# Successive mutations of a minibinder against a Bacteroidota RNA-binding protein

Target, an RNA-binding protein from Bacteroidota (possibly a single domain): MRFQDERSIKDLINQLVDQNKLKPKLLEAQLIADWTRIVGEPIAKYTEKIQVHKGQLILHISSPALRNELSFQRKALADLINKELNCDFIEDVLVK

Starting binder, 82 residues: SPRFRRRLLAIFLDLETGSLSAILLDPRGRVRLSDFPASRREEERLGREVYRRALREDDPVYQERMTVNGRPYVVLIQFLPQ

Co-folded model of the target and the binder:
Amino acid sequence: MRFQDERSIKDLINQLVDQNKLKPKLLEAQLIADWTRIVGEPIAKYTEKIQVHKGQLILHISSPALRNELSFQRKALADLINKELNCDFIEDVLVK
Amino acid sequence: SPRFRRRLLAIFLDLETGSLSAILLDPRGRVRLSDFPASRREEERLGREVYRRALREDDPVYQERMTVNGRPYVVLIQFLPQ
């Protein structure tokens, strides 16, 4: 059976996203897709892996110098990401 | 496993627009509800593909990148409770 009204279907999708707690996974997917645009090519070049777990952004950075620099910029990075996503998604950053 | 007797929800995130679409599958993998922007034939093909992928995963929420008709998506796939 198909819905007859697209607005009604969008409401159901949002309900299912909320009921199944999918918002964090969708935001993580968006962050990964937009990573280069958000942080710029120099940071993206050395980013090997991006994970988010319960508001903690875990970054795997291949450059030791960049790893150290990002560790001093953790709050600024979280603020940038949240602004770009228009959502208080990232609470803390761990650079590995 | 009780997973194969459950409805399946697939949420598609259009990576170019940020729009969400969904396909809801019955326990046999047939499309029950969809607002995915594709022909009925393509929705059914996509539903079968999503169902097949979900059955091989142990994660309660399976995530995968897909390209459908040249457009990139992230798909979140979850078996719903009975």
């Amino acid at each position: 059976m198909r819905f007859q009204d697209e607005r009604s279907i969008k409401d159901l999708i949002n309900q299912l996203v909320d009921q199944n707690k999918l918002k964090p996974k969708l935001l993580e997917a968006q962050l990964i897709a937009d990573w280069t645009r958000i942080v710029g090519e120099p940071i993206a070049k050395y980013t090997e892996k991006i994970q988010v777990h319960k508001g903690q952004l875990i970054l795997h950075i291949s450059s030791p110098a960049l790893r150290n620099e990002l560790s001093f910029q953790r709050k600024a990075l979280a603020d940038l990401i949240n602004k770009e996503l228009n959502c208080d998604f990232i609470e803390d950053v761990l650079v590995k | 496993s009780p997973r194969f007797r459950r409805r399946l929800l697939a949420i598609f995130l259009d990576l170019e627009t940020g729009s969400l679409s969904a396909i809801l599958l019955d326990p046999r993998g047939r499309v029950r509800l969809s607002d995915f922007p594709a022909s009925r034939r393509e929705e059914e093909r996509l539903g079968r593909e999503v169902y097949r992928r979900a059955l091989r995963e142990d994660d309660p929420v399976y995530q995968e990148r897909m390209t459908v008709n040249g457009r990139p998506y992230v798909v979140l796939i979850q078996f719903l409770p009975q």

The site is a helical surface running from target Ile9 to Arg37, mixing hydrophobic side chains with charged and polar ones. The binder faces it mainly with β-strands. All structures here are predictions, and each judgement of binding is computed from them rather than measured.

Each trial mutates the working design, the best binder so far, and is compared with it. Mutated positions always belong to the binder, and the residues they contact to the target.

## 1. Glu43→Ile

Glu43, in helix 1, forms a salt bridge with target Arg2. If Glu43→Ile is applied, predicted binding stays flat, and the working design stands. The isoleucine makes no steady contact, which suggests that the bridge contributes little.

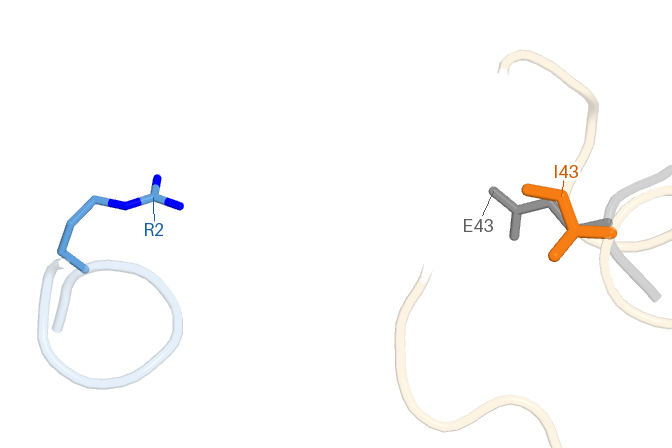
Glu43→Ile near target Arg2, with the old side chain gray, the new one orange and the target blue. Only one of the repeated predictions is pictured each time, with dashes for its possible hydrogen bonds; the text goes by what most predictions agree on, which may be fewer bonds.

## 2. Leu13→Ile + Gln63→Ile

Leu13, on strand 1, rests against target Leu26, Ala29 and Gln30; Gln63, on strand 4, only grazes Lys25 and Ala29. This variant is predicted to bind far more strongly and becomes the working design.

Binder Ile13 trades Leu26 for Ala33, while Ile63 packs against Lys25, Glu28, Ala29 and Ile32. Binder Val74 gains Ile32 and Ala33, although a few contacts elsewhere lapse. Isoleucine suits β-strands, and the pair plausibly builds a continuous hydrophobic patch over the target's small alanines. This trial cannot divide the credit.

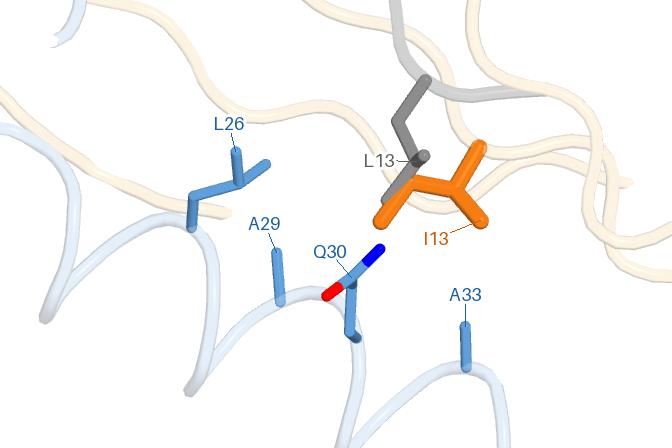
Leu13→Ile with target Leu26, Ala29, Gln30 and Ala33.

## 3. Ser19→Gly

Ser19, on strand 2, has no steady target contact. Ser19→Gly gives parity in predicted affinity and is not kept. Glycine makes no steady contact either, so the interface apparently has no use for the hydroxyl.

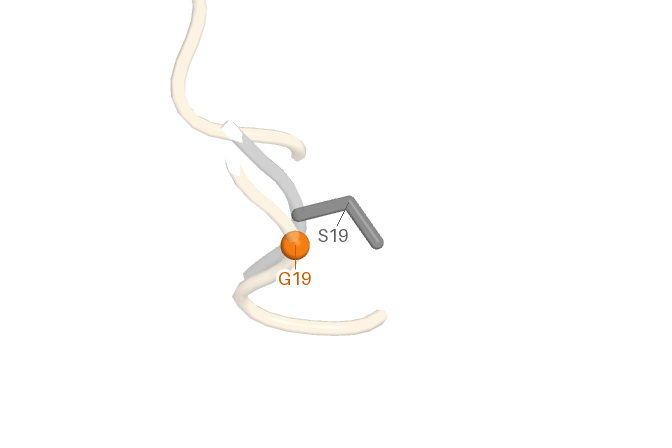
Ser19→Gly, with no target residue near enough to draw.

## 4. Ala22→Lys + Leu33→Met

Ala22, on strand 2, meets target Ile13, and Leu33, on strand 3, meets Phe3 and Leu12. As a result of these mutations, predicted affinity falls steeply, and both are discarded. No reliable pose emerges. A long, charged lysine may fit poorly against target Ile13, but its effect cannot be separated from the methionine's.

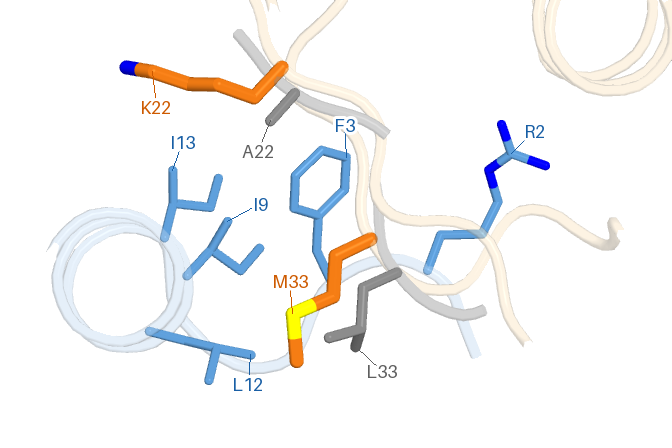
Leu33→Met and Ala22→Lys with target Arg2, Phe3, Ile9, Leu12 and Ile13.

## 5. Ser34→Asp + Leu80→Val

Ser34, on strand 3, brushes target Phe3 and Ile9, while the loop residue Leu80 brushes Leu16 and Asn20. If both mutations are applied, predicted binding drops sharply, so neither is kept. Asp34 still grazes Ile9, and Val80 packs against Asn20. These modest changes do not explain the loss.

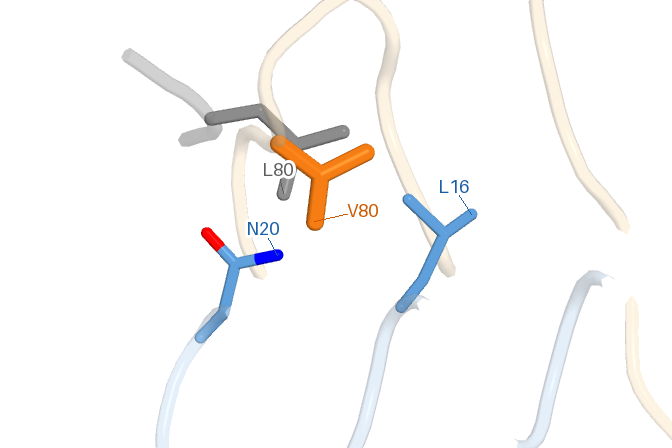
Leu80→Val with target Leu16 and Asn20.

## 6. Arg32→Trp + Ile63→Lys

Arg32, on strand 3, just reaches target Met1; Ile63 covers Lys25, Glu28, Ala29 and Ile32. The variant is expected to bind far more weakly and is set aside. Trp32 remains marginal, but Lys63 has no steady contact, and binder Val74 loses Ala29, Ile32 and Ala33. A charge in the hydrophobic patch is the likelier cause, though it is not isolated.

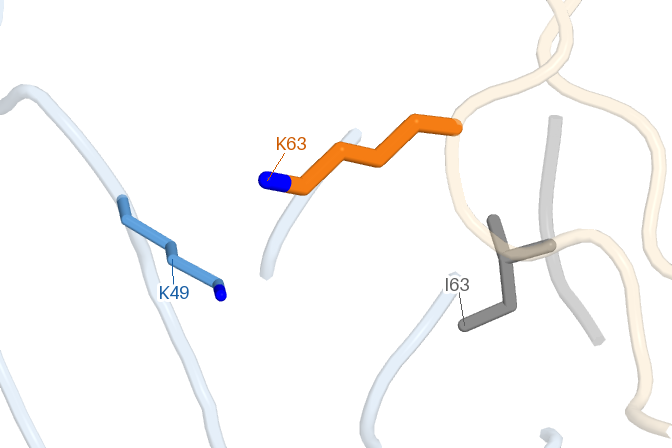
Ile63→Lys with target Lys49, the old binder superposed on the new pose.

## 7. Ala22→Gln + Arg32→Leu

Ala22 lies against target Ile13, and Arg32 skims Met1. The pair yields a loss in predicted affinity and is dropped. Gln22 and Leu32 keep the same partners, so the contacts offer no explanation. Together with trial 4, the result hints that position 22 disfavors long polar side chains.

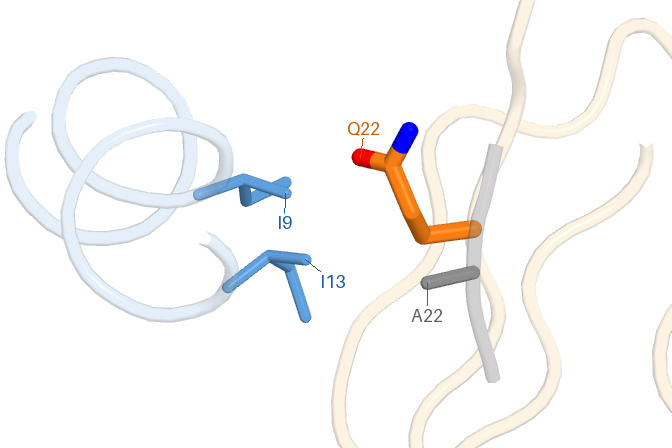
Ala22→Gln with target Ile9 and Ile13.

## 8. Arg32→Val + Asp35→Asn

Arg32 has only its slight contact with target Met1, whereas Asp35, in a loop, packs against Ile9 and forms a salt bridge with Lys10. With both mutated, predicted affinity holds, and the working design is unchanged. Val32 has no steady partner; Asn35 keeps Ile9 without the bridge. This ion pair also seems dispensable, perhaps because water competes for the charges.

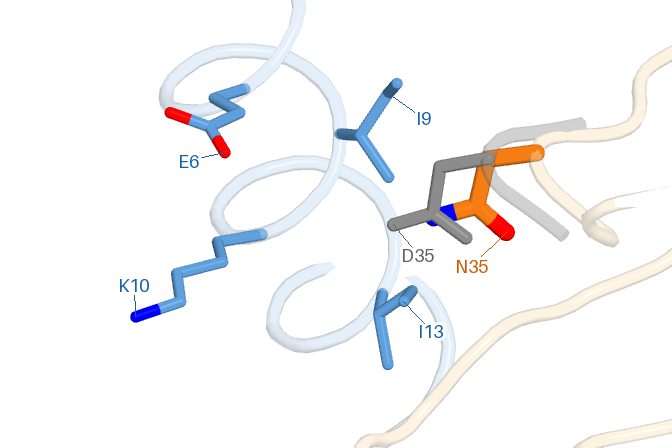
Asp35→Asn with target Glu6, Ile9, Lys10 and Ile13.

## 9. Leu15→Ile + Asp35→Lys

The loop residue Leu15 sits on target Ala33, and Asp35 contacts Ile9 and Lys10. If these mutations are applied, predicted binding stays level, and they are not retained. Ile15 keeps Ala33. Lys35 keeps Ile9 and pairs with Glu6 instead of Lys10. Having both an acid and a base nearby may let position 35 carry either charge.

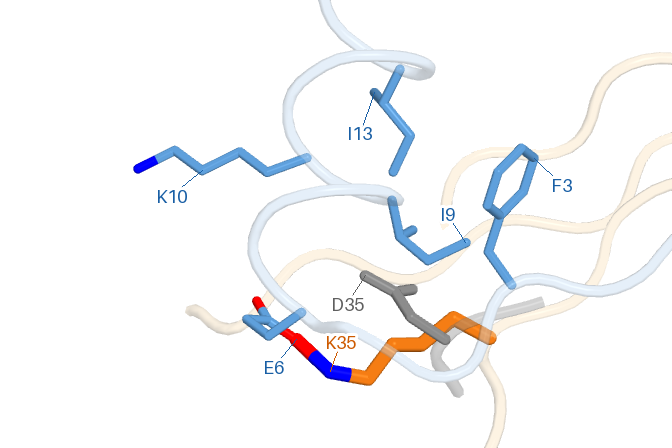
Asp35→Lys with target Phe3, Glu6, Ile9, Lys10 and Ile13.

## 10. Arg65→Ile + Leu76→Ile

Arg65, on strand 4, grazes target Ile32, and Leu76, on strand 5, packs against Lys25 and Leu26. This binder is predicted to bind far more weakly and is not kept.

Ile65 has no steady contact. Ile76 adds Ala29 and binder Gln78 regains Asn20, but binder Ile13 loses Ala33 and Val74 loses Ile32. Either mutation might shift the sheet away from that end of the patch.

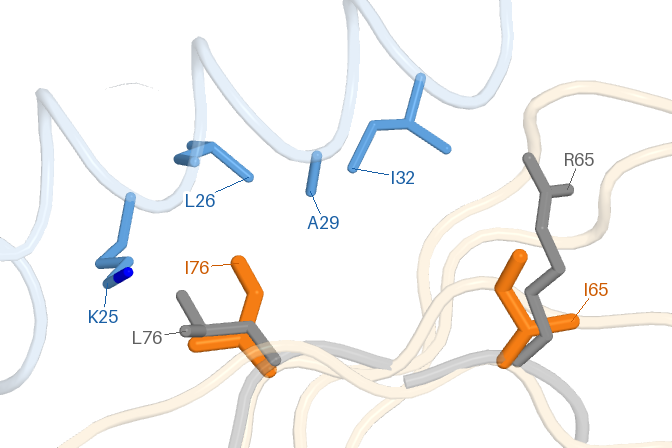
Leu76→Ile and Arg65→Ile with target Lys25, Leu26, Ala29 and Ile32.

## 11. Leu15→Ile + Leu33→Phe

Leu15 contacts target Ala33, while binder Leu33 contacts Phe3 and Leu12. The combination gives parity in predicted affinity, leaving the working design as it is. Both replacements keep their partners, and binder Gln78 picks up Asn20. Position 33 appears to have room for an aromatic ring without benefiting from it.

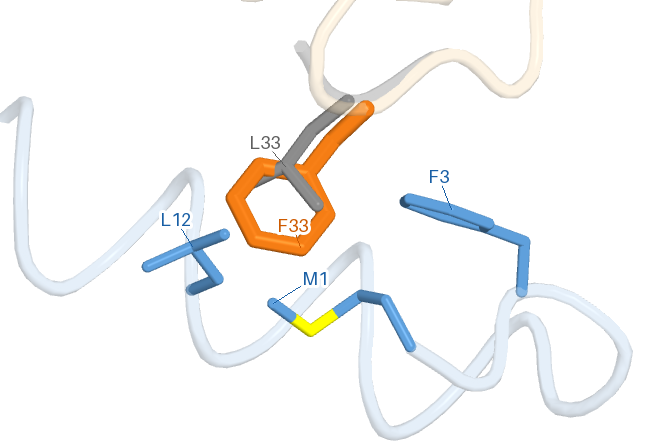
Leu33→Phe with target Met1, Phe3 and Leu12.

## 12. Ile63→Ser

Ile63 spans target Lys25, Glu28, Ala29 and Ile32. As a result of Ile63→Ser, predicted affinity decreases greatly, and isoleucine stays. Serine makes no steady contact, and binder Val74 again loses Ala29, Ile32 and Ala33.

This single mutation isolates the importance of position 63. Isoleucine probably both buries nonpolar surface and holds the neighboring strand against the helix, which a small polar side chain cannot do.

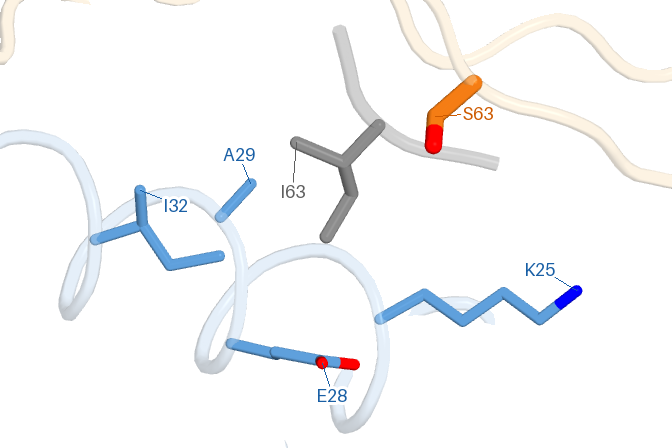
Ile63→Ser with target Lys25, Glu28, Ala29 and Ile32.

## 13. Leu15→Ala

Leu15 packs from its loop onto target Ala33. If Leu15→Ala is applied, predicted binding goes up, and the variant becomes the working design. Ala15 only brushes Ala33, and binder Val61 loosens from Lys25, so the contacts do not account for the gain. A smaller side chain may let the loop settle more comfortably than leucine or isoleucine allows.

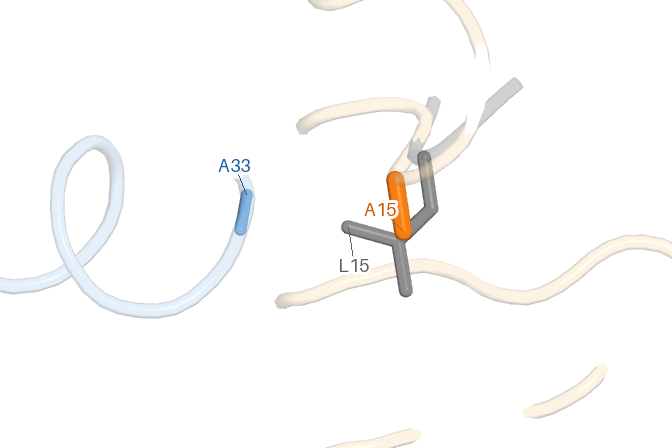
Leu15→Ala with target Ala33.

## 14. Glu43→Gln + Val61→Ile

Glu43 pairs with target Arg2, and Val61, on strand 4, now only skims Leu22 and Lys25. This variant is predicted to bind about as strongly as the working design and does not replace it. Gln43 gives up the bridge, Ile61 packs against both target residues, and binder Gln78 gains Asn20. Since losing the bridge was neutral in trial 1, the extra packing probably adds little.

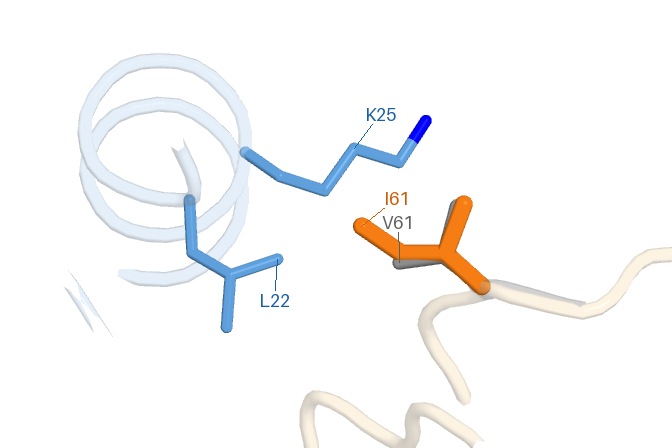
Val61→Ile with target Leu22 and Lys25.

## 15. Ser34→Gly + Ile63→Ala

Ser34 lightly touches target Arg2 and Ile9; Ile63 lies across Lys25, Glu28, Ala29 and Ile32. The pair brings a large loss in predicted affinity and is discarded. Gly34 keeps its faint contacts, but Ala63 merely grazes Ala29, even as binder Val61 closes on Leu22 and Lys25. Position 63 seems to need bulk as well as hydrophobicity, although glycine could also destabilize strand 3.

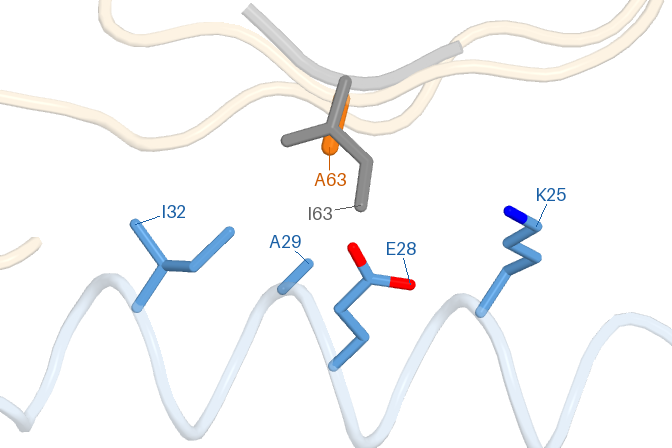
Ile63→Ala with target Lys25, Glu28, Ala29 and Ile32.

## 16. Ile63→Gln + Pro81→Glu

Ile63 packs against the same target patch, and the loop residue Pro81 brushes Asn20. As a result of these mutations, predicted affinity falls heavily, and neither is carried forward.

Glu81 stays marginal. Gln63, the starting residue, reaches the isoleucine's partners only loosely; binder Val74 loses Ile32, while Val61 packs against Leu22 and Lys25. Length without hydrophobicity appears insufficient, though Glu81 may share the responsibility.

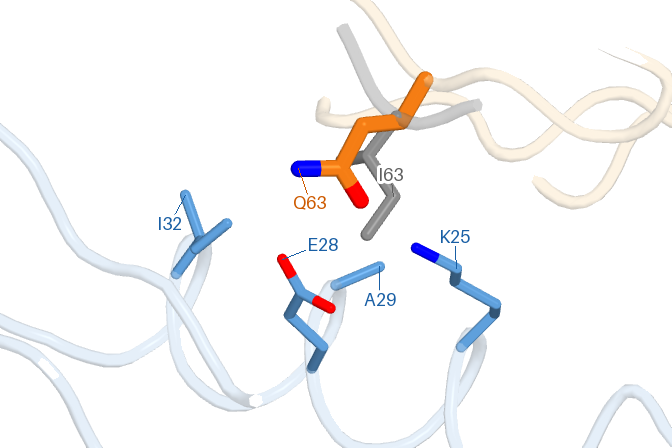
Ile63→Gln with target Lys25, Glu28, Ala29 and Ile32.

## 17. Ala15→Leu + Arg65→Ile

Ala15 and Arg65 make slight contact with target Ala33 and Ile32, respectively. If both are mutated, predicted binding goes down, and the working design stands. Leu15 packs on Ala33 again, binder Val61 regains Lys25, and Ile65 has no steady partner. Reversing trial 13 could explain the decline by itself, so the effect of Ile65 remains uncertain.

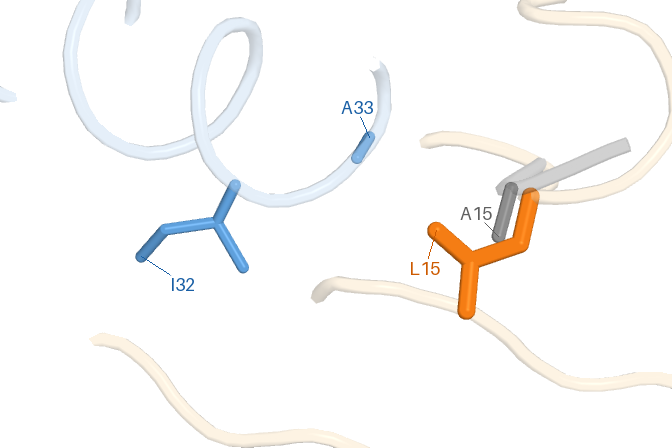
Ala15→Leu with target Ile32 and Ala33.

## 18. Leu20→Arg + Arg32→Ala

Leu20, on strand 2, makes a backbone hydrogen bond to target Lys10, and Arg32 grazes Met1. This binder is predicted to bind more strongly and becomes the working design.

Arg20 retains the backbone bond, packs against Leu26 and hydrogen-bonds to Gln30. Binder Gly18 gains a backbone hydrogen bond to Gln30, and Leu33 gains Ile9, while Ala32 has no steady contact. Arginine plausibly fits because its aliphatic stem can cover a leucine while its tip meets a polar partner, but neither mutation is tested alone.

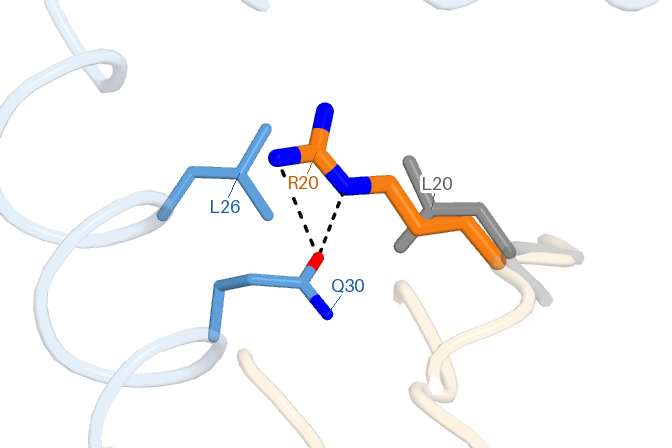
Leu20→Arg with target Leu26 and Gln30.

## The final design and the target's preferences

The best design overall carries Leu13→Ile + Leu15→Ala + Leu20→Arg + Arg32→Ala + Gln63→Ile. It is predicted to bind far more strongly than the start, with a confidently modelled interface.

Final binder: SPRFRRRLLAIFIDAETGSRSAILLDPRGRVALSDFPASRREEERLGREVYRRALREDDPVYIERMTVNGRPYVVLIQFLPQ

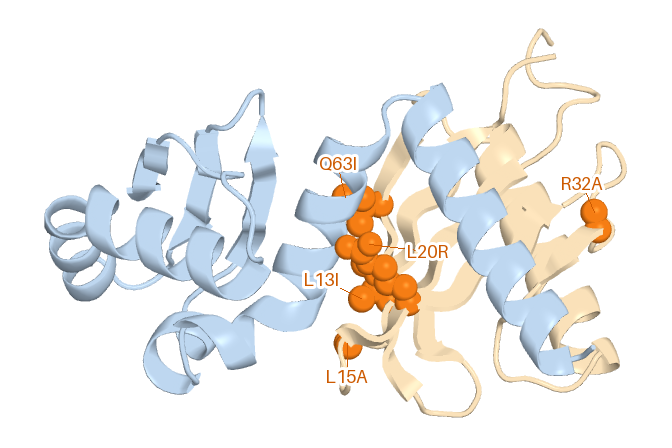
The final complex, with the target pale blue, the binder pale orange and side chains that differ from the start as orange spheres.

The predictions favor hydrophobic strand residues covering the target helix from Lys25 to Ala33. Binder Ile63 has the clearest support, and Ile13, Val74 and Leu76 complete that patch. Binder Ile11, Ala22, Leu24, Leu33 and Leu80 extend the nonpolar contact over target Ile9, Ile13 and Leu16.

Around this core, the models favor a small residue at binder position 15 and, less certainly, arginine at 20. In the final model, binder Ala15 and Glu16 make backbone hydrogen bonds to target Arg37, while Gly18 and Arg20 engage Gln30. The salt bridges from binder positions 35 and 43 appear optional, as does added bulk at 33 or 61.

Above all, the predictions argue against small, polar or charged residues at binder position 63. Long polar side chains at 22, replacement of Ser34 and isoleucine at 65 or 76 also accompany predicted losses, but only in paired mutations, so the case for avoiding them is weaker.